User: What chemical problem does this site on a bacterial DUF2007 domain-containing protein pose for an antibody Fv?

Target: MNEETNEETVELIAVQGEVEASVIKGLLGSAGIMAIMKSDVVQGVTPITVDGLGVVKVFVKQGDLERARELIEEYRRGE

Starting Fv: VH: QVQLVESGAEVKKPGSSVKVSCKASGGTSSRFAISWVRQAPGRGLEWMGRFHPRFDLTNYAQNFPGRVTITADKSTSTVYMELRSLTSDDTAVYYCARRLKDTNEMVWGQGTMVTVSS VL: AIRMTQSPSTLSASVGDRVTITCRASQTIGNELAWYQQKPGKAPKLLIYDATSLQSGVPSRFSGSGSGTEFTLTISSLQPDDFATYYCQQRLNLTSWTFGQGTRLEIK

Here is the predicted structure of the unmutated complex.
């Protein structure tokens, strides 16, 4: 039973652009934490403005939130 | 007492590359990230990039587009920073730095002077 | 990238003075700010981390304040050993840890 997840996903962090998003993906993947990346940037041929920073919101299961936050802090500290 | 020892000063010509090493000593096992920071004479500190061995992640400052490569040799506890396509604006002291375990204390290398002149 | 702007660029003061150095971030960085002291020919030395926390071994005349986008470093009674250049650094961004341009503190 229990598939596809009924567990709520919650926002972990919002980052600027694909490079920061890749860092988060790498961090969470190293700990086996599944993440969903959501971007509001229109996927198009031409960007409308450069101030479109390409914000990427990262969501995790609620049960992973605390561990994911700790992992980000360890990464920031160089641990 | 962790120490970071950098390679010696270098004199380079424009268009060439430089590779500075940073060897950790005094510690048995270090998995802390190493950052590279430079400082041109009379100028401020400029962050260049960071290698994080635990996560196998490397990040570079955007103001060195495609010119910096940071690599590591874990068996010798040495991290390398290579800067390519040198110009006179790259004349600076290059530092490596890391944080000590369980503190906020920073350890810095002694700095490597790189002089780029024709 | 998060820009860090320090003011003033140069500050002249006398021993015993109270001095304040300001650092502004181009976007909120919470408390992820460090202050460093650097003397000529030497590597920087950490003074303050997390905006307000005094690093072990740093004299208590140094203090940090602020959060979000505006931060200050204060030296309550300037000593001869305090003449140096001071830098702030943001540590929030995951891919870039930018410094302010520095504040040079000179003896008057």

Advisor: It mixes helical hydrophobic side chains (V23, I24, L27, Y75) with acids (E20, E73, E74), arginines (R76, R77) and a tail (G78, E79). A binder must cover the greasy parts without stranding charges. Every structure and binding effect here comes from computation, not experiment. Numbering is sequential along each chain; HC and LC mark heavy- and light-chain residues, and unprefixed ones are the target's.

User: The starting design is the current lead. In CDR-H2, HC R54 salt-bridges E74 and hydrogen-bonds the E79 backbone, while HC F55 covers L27, L71 and Y75. What about HC R54N + HC F55H?

Advisor: The mutant is predicted to bind far worse, with no reliable pose. Losing both charge and hydrophobic cover probably explains it.

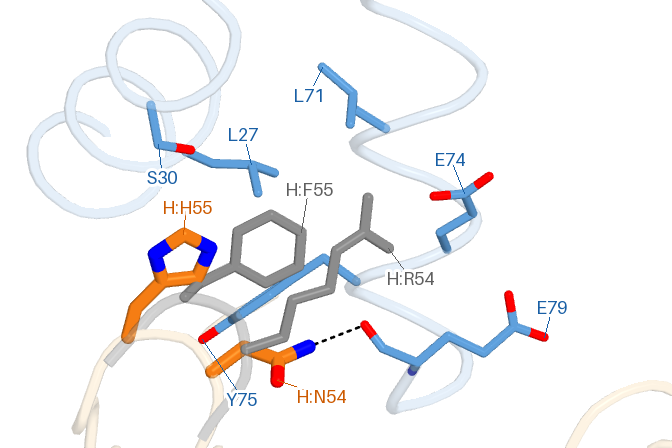
HC R54N + HC F55H near L27, E74 and Y75, with old side chains gray, new ones orange and target residues blue. In every panel, a dashed line is a polar contact in that particular model; the text goes by what most predictions agree on, which may be fewer bonds.

User: HC F32 touches E79, HC R99 touches R77, and the LC L92 backbone bonds to R76. How does HC F32L + HC R54Y + HC R99L + LC L92F fare?

Advisor: It underperforms badly in silico, and its placement is uncertain. Removing arginines near the acidic tail is a plausible cause.

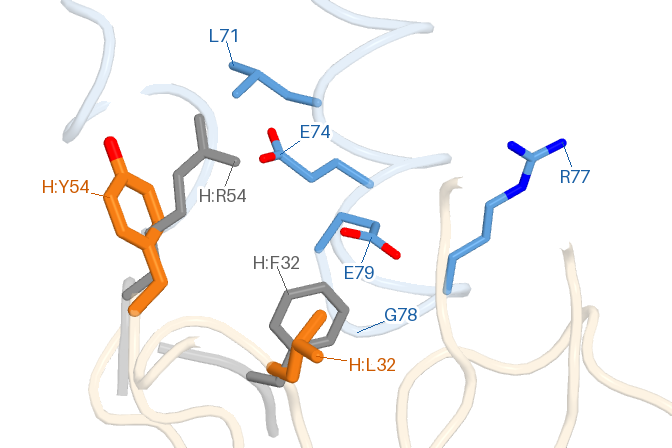
HC R54Y + HC F32L near E74, R77 and E79.

User: LC R91 only grazes R76. And HC F55H + LC R91E?

Advisor: The modelled interaction gets much weaker. LC E91 makes a backbone hydrogen bond with R76, and salt bridges join LC E32 to R76 and LC D50 to R77. But HC H55 misses L71, and the bonds from HC R54 to E79 and LC L94 to Y75 vanish. New ion pairs apparently cannot compensate.

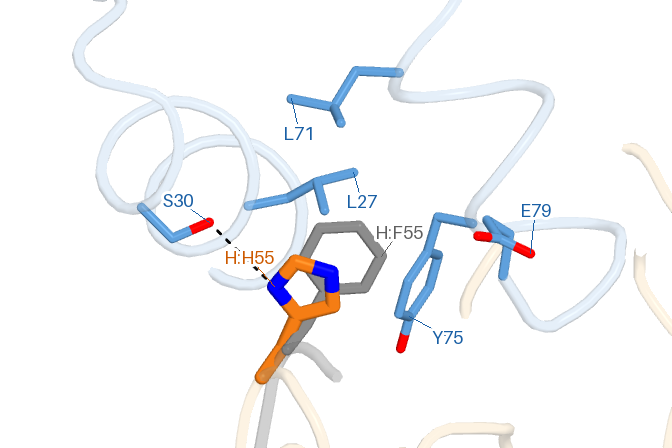
HC F55H near L27, L71 and Y75.

User: HC A33 lies against G78, bonded backbone to backbone; LC T95 touches V19 and E20. What does HC A33Y + LC T95V do?

Advisor: It is predicted to be strongly deleterious, leaving no dependable pose. Tyrosine may crowd the tail, and valine offers E20 no hydroxyl.

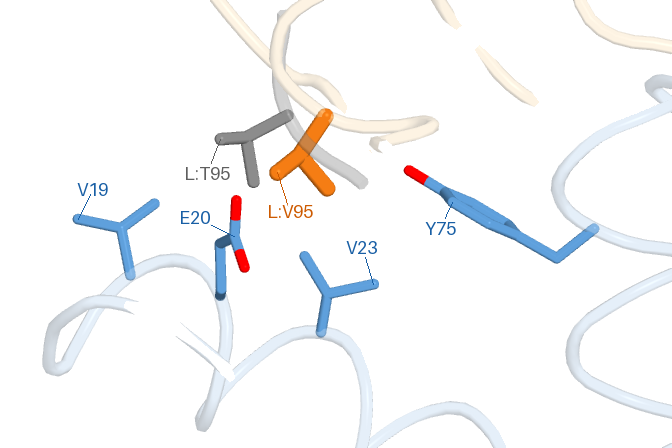
LC T95V laid onto the earlier design's pose, near V19 and E20.

User: HC H52 touches Y75, G78 and E79, bonding to the E79 backbone; HC N59 hydrogen-bonds Y75. How about HC H52Y + HC F55I + HC N59D + LC L92P?

Advisor: Predicted binding is far worse, and the pose is unresolved. Much of Y75's surroundings changes at once, so no single cause emerges.

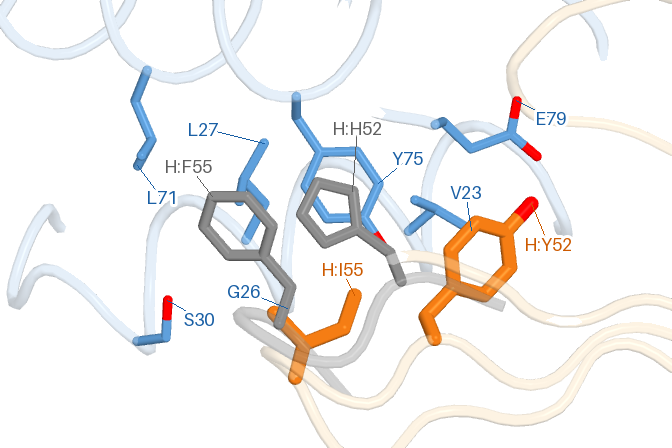
HC F55I + HC H52Y near L27, Y75 and E79.

User: And HC F55K + HC N59Q, changing both of those Y75 neighbours?

Advisor: This underperforms heavily in silico, without a trustworthy pose. Lysine likely suits the hydrophobic patch poorly, and glutamine may overshoot Y75.

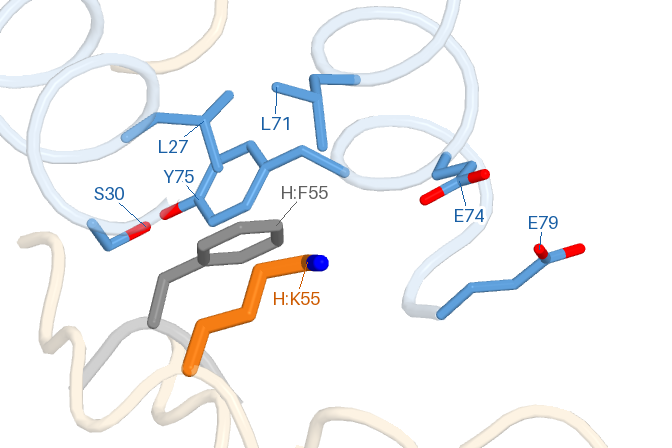
HC F55K near L27, L71 and Y75.

User: In CDR-L3, LC L94 nestles among E20, I24, Y75 and R76, with a backbone bond to Y75. What about HC R54K + LC L94R?

Advisor: The modelled interaction weakens sharply, and no convincing pose remains. Burying a positive charge beside R76 is probably costly.

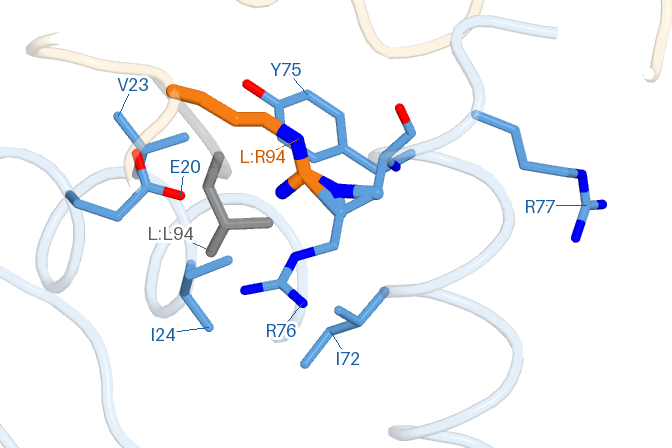
LC L94R near I24, Y75 and R76.

User: HC L57 touches Y75, and LC E32 sits near the like-charged E73. What happens with HC L57I + LC E32Y?

Advisor: It is predicted to bind better and becomes the current lead. HC I57 reaches V23 and L27 as well as Y75. LC Y32 lies against E73 and R76, hydrogen-bonding both, and HC R99 gains a salt bridge to E79. Wider hydrophobic cover and relieved repulsion may both contribute.

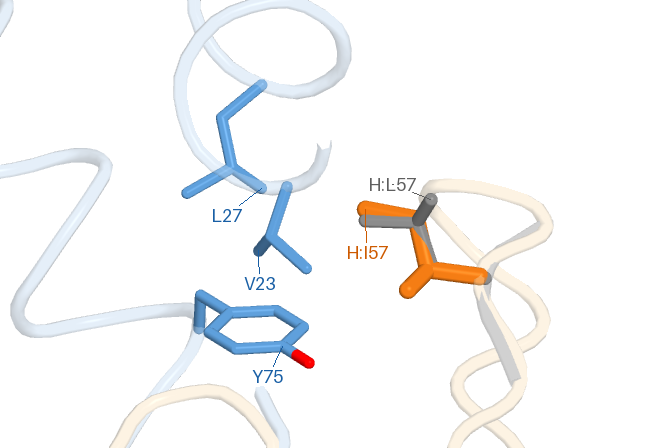
HC L57I near V23, L27 and Y75.

User: LC N93 and LC T95 now rest against E20; HC D102 and LC G30 have no stable contact. And HC D102E + LC G30D + LC N93S + LC T95S?

Advisor: The set is predicted to be beneficial, and this mutant is now the current lead. Both serines hydrogen-bond E20, and HC K101 touches E79, while the new acids make no lasting contact. Small hydroxyls plausibly suit the carboxylate, though no substitution is isolated.

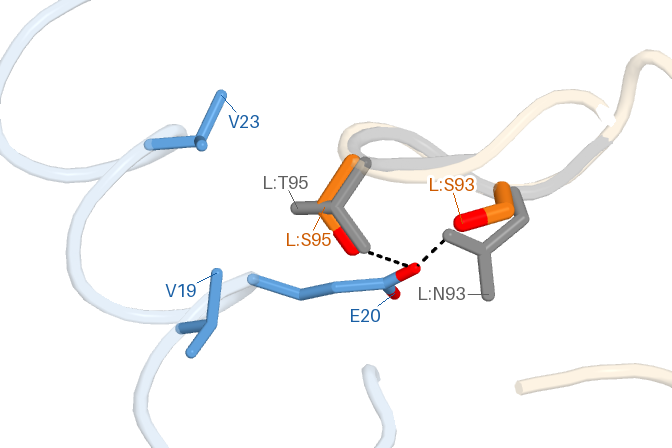
LC T95S + LC N93S near V19, E20 and V23.

User: LC Q55 has no stable contact, and LC L92 holds R76 through its backbone. What about LC Q55L + LC L92Y?

Advisor: This is predicted to be neutral, so the current lead stays. LC Y92 keeps the bond, presumably because it needs no side chain, although LC S95 loses its bond to E20.

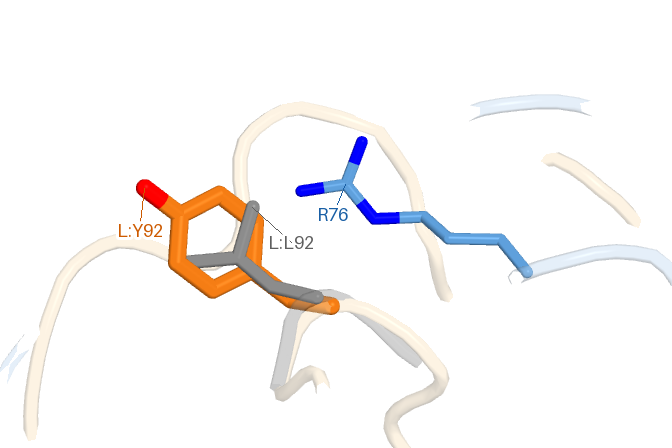
LC L92Y near R76.

User: HC R50 hydrogen-bonds the Y75 and R76 backbone. How does HC R50M + HC R54E do?

Advisor: It is predicted to bind much worse. HC M50 merely touches Y75, HC E54 disengages, and HC H52 loses Y75 and G78, although HC K101 picks up E74. Methionine cannot donate to backbone carbonyls, and E74 likely repels glutamate.

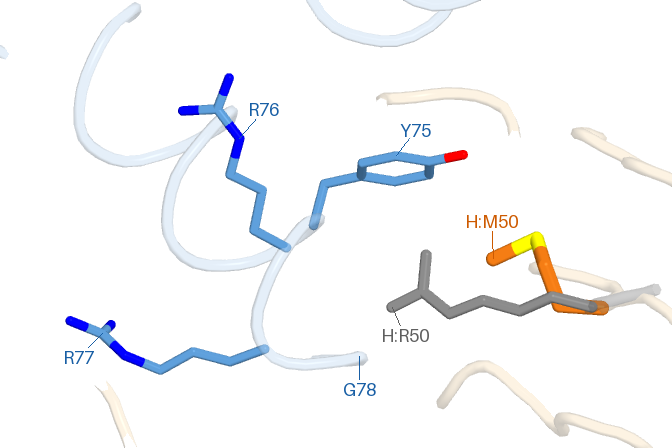
HC R50M near Y75 and R76.

User: HC F32 and HC K101 both touch E79. And HC F32V + HC R54L + HC K101E + LC L92R?

Advisor: The modelled interaction gets far weaker. HC L54 touches E79 but cannot pair with E74, and HC V32 and HC E101 only brush the tail. LC R92 keeps its backbone bond but brings positive charge near R76. Charge mismatch probably contributes.

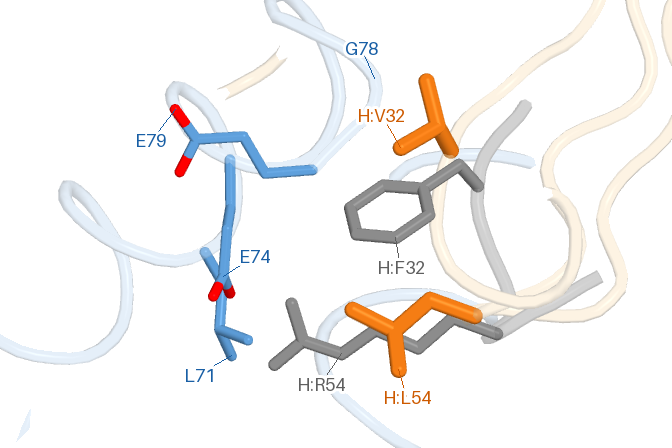
HC R54L + HC F32V near E74, G78 and E79.

User: What about HC A33E + HC R50S, at G78 and the neighbouring helix backbone?

Advisor: The pair underperforms in silico. HC E33 preserves the G78 contacts, but HC S50 loses touch with the target. As with methionine, the missing arginine hydrogen bonds are the likely cost.

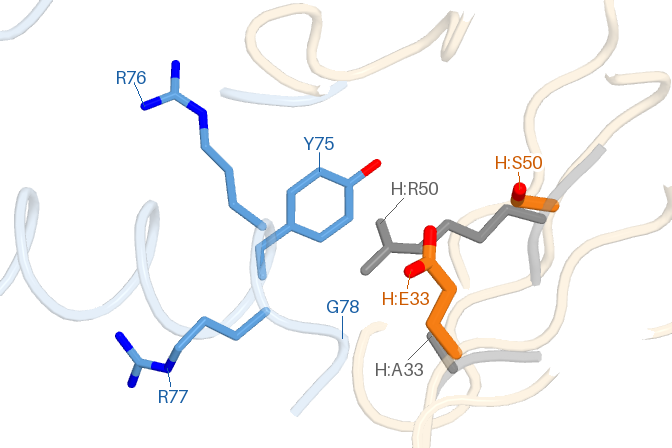
HC A33E + HC R50S near Y75, R76 and G78.

User: LC Y32 bonds to E73 and R76, and the LC L94 backbone now bonds to E20 as well as Y75. How about HC F32Y + HC F55W + LC Y32F + LC L94M?

Advisor: Together they are predicted to be highly deleterious. The HC aromatics keep their partners, but LC F32 barely reaches R76, and LC M94 loses the bond to Y75. The missing tyrosine hydroxyl may explain part of this.

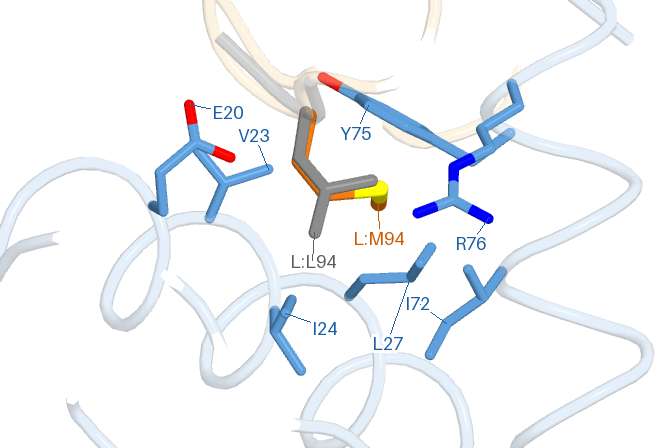
LC L94M near I24, I72 and Y75.

User: And HC F32Y + HC H52S + HC R54D + LC L94A, at the tail and hydrophobic patch?

Advisor: Predicted binding is much worse, with no credible pose. Serine and alanine probably leave gaps around Y75, while aspartate would repel E74.

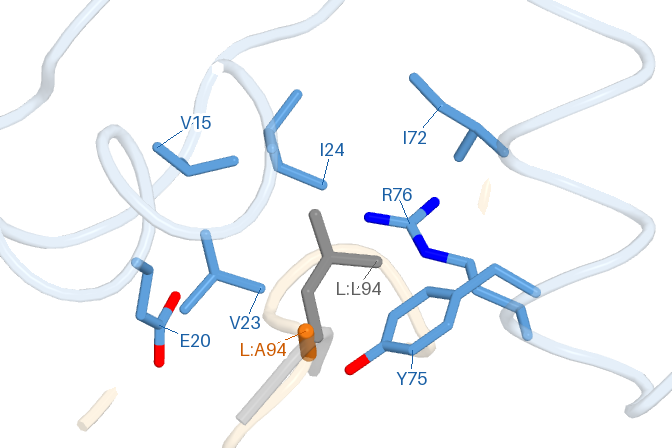
LC L94A near V23, I24 and Y75.

User: HC I57 spans V23, L27 and Y75. What does HC I57L + LC Y32E + LC L92N + LC L94F do?

Advisor: The modelled interaction gets weaker. LC F94 extends to I13, V15 and I72, and LC E32 salt-bridges R76, but HC L57 loses V23 and LC N92 scarcely meets R76. Undoing the earlier beneficial pair may outweigh the added contacts.

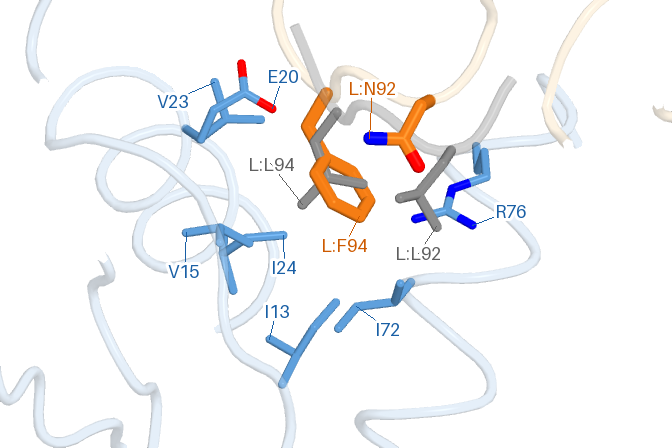
LC L94F + LC L92N near I13, V15, I24 and R76.

User: With HC R54 holding E74 and E79, and LC R91 grazing R76, what about HC R54K + LC R91Y?

Advisor: It is predicted to bind worse. HC K54 keeps the E74 salt bridge but loses the E79 backbone bond, and LC Y91 stays peripheral. Arginine's forked tip probably serves both partners better.

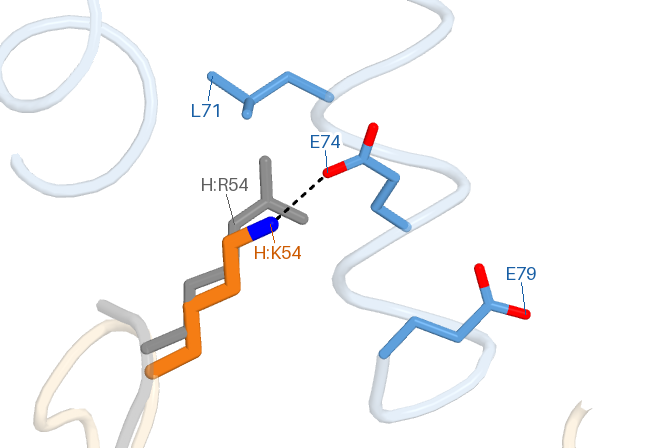
HC R54K near E74 and E79.

User: Which design comes out best?

Advisor: The one carrying HC L57I + HC D102E + LC G30D + LC E32Y + LC N93S + LC T95S. It is predicted to bind far better than the start, with a confidently modelled interface.

Final Fv: VH: QVQLVESGAEVKKPGSSVKVSCKASGGTSSRFAISWVRQAPGRGLEWMGRFHPRFDITNYAQNFPGRVTITADKSTSTVYMELRSLTSDDTAVYYCARRLKETNEMVWGQGTMVTVSS VL: AIRMTQSPSTLSASVGDRVTITCRASQTIDNYLAWYQQKPGKAPKLLIYDATSLQSGVPSRFSGSGSGTEFTLTISSLQPDDFATYYCQQRLSLSSWTFGQGTRLEIK

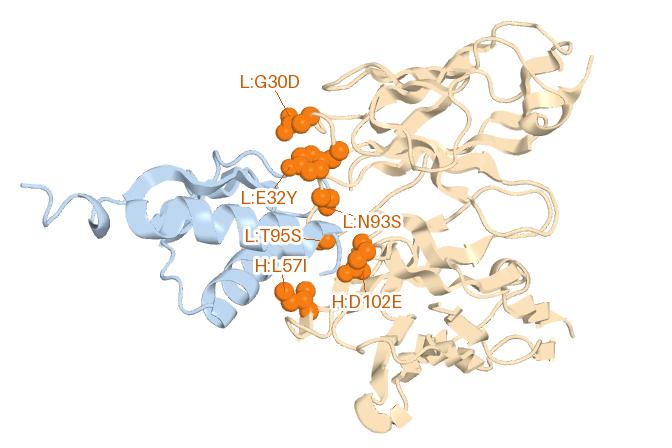
The final complex, target pale blue and binder pale orange, with side chains that differ from the start as orange spheres.

User: So what does this target want?

Advisor: The predictions favor hydrophobic cover around Y75 and its neighbours: phenylalanine at HC 55, isoleucine at HC 57 and leucine at LC 94, with HC H52, HC N59 and LC W97 also meeting Y75. They favor arginine at HC 50 for the helix-end backbone and at HC 54 for E74 and E79, with HC R99 also pairing with E79. Hydroxyls suit the charged rim: tyrosine at LC 32 for E73 and R76, and serines at LC 93 and LC 95 for E20. HC A33 and LC L92 contribute backbone bonds.

They disfavor polar or charged side chains in the hydrophobic patch, acids facing E73, E74 or E79, and replacing HC R50 or HC R54. Since substitutions always came in groups, these individual preferences remain inferences.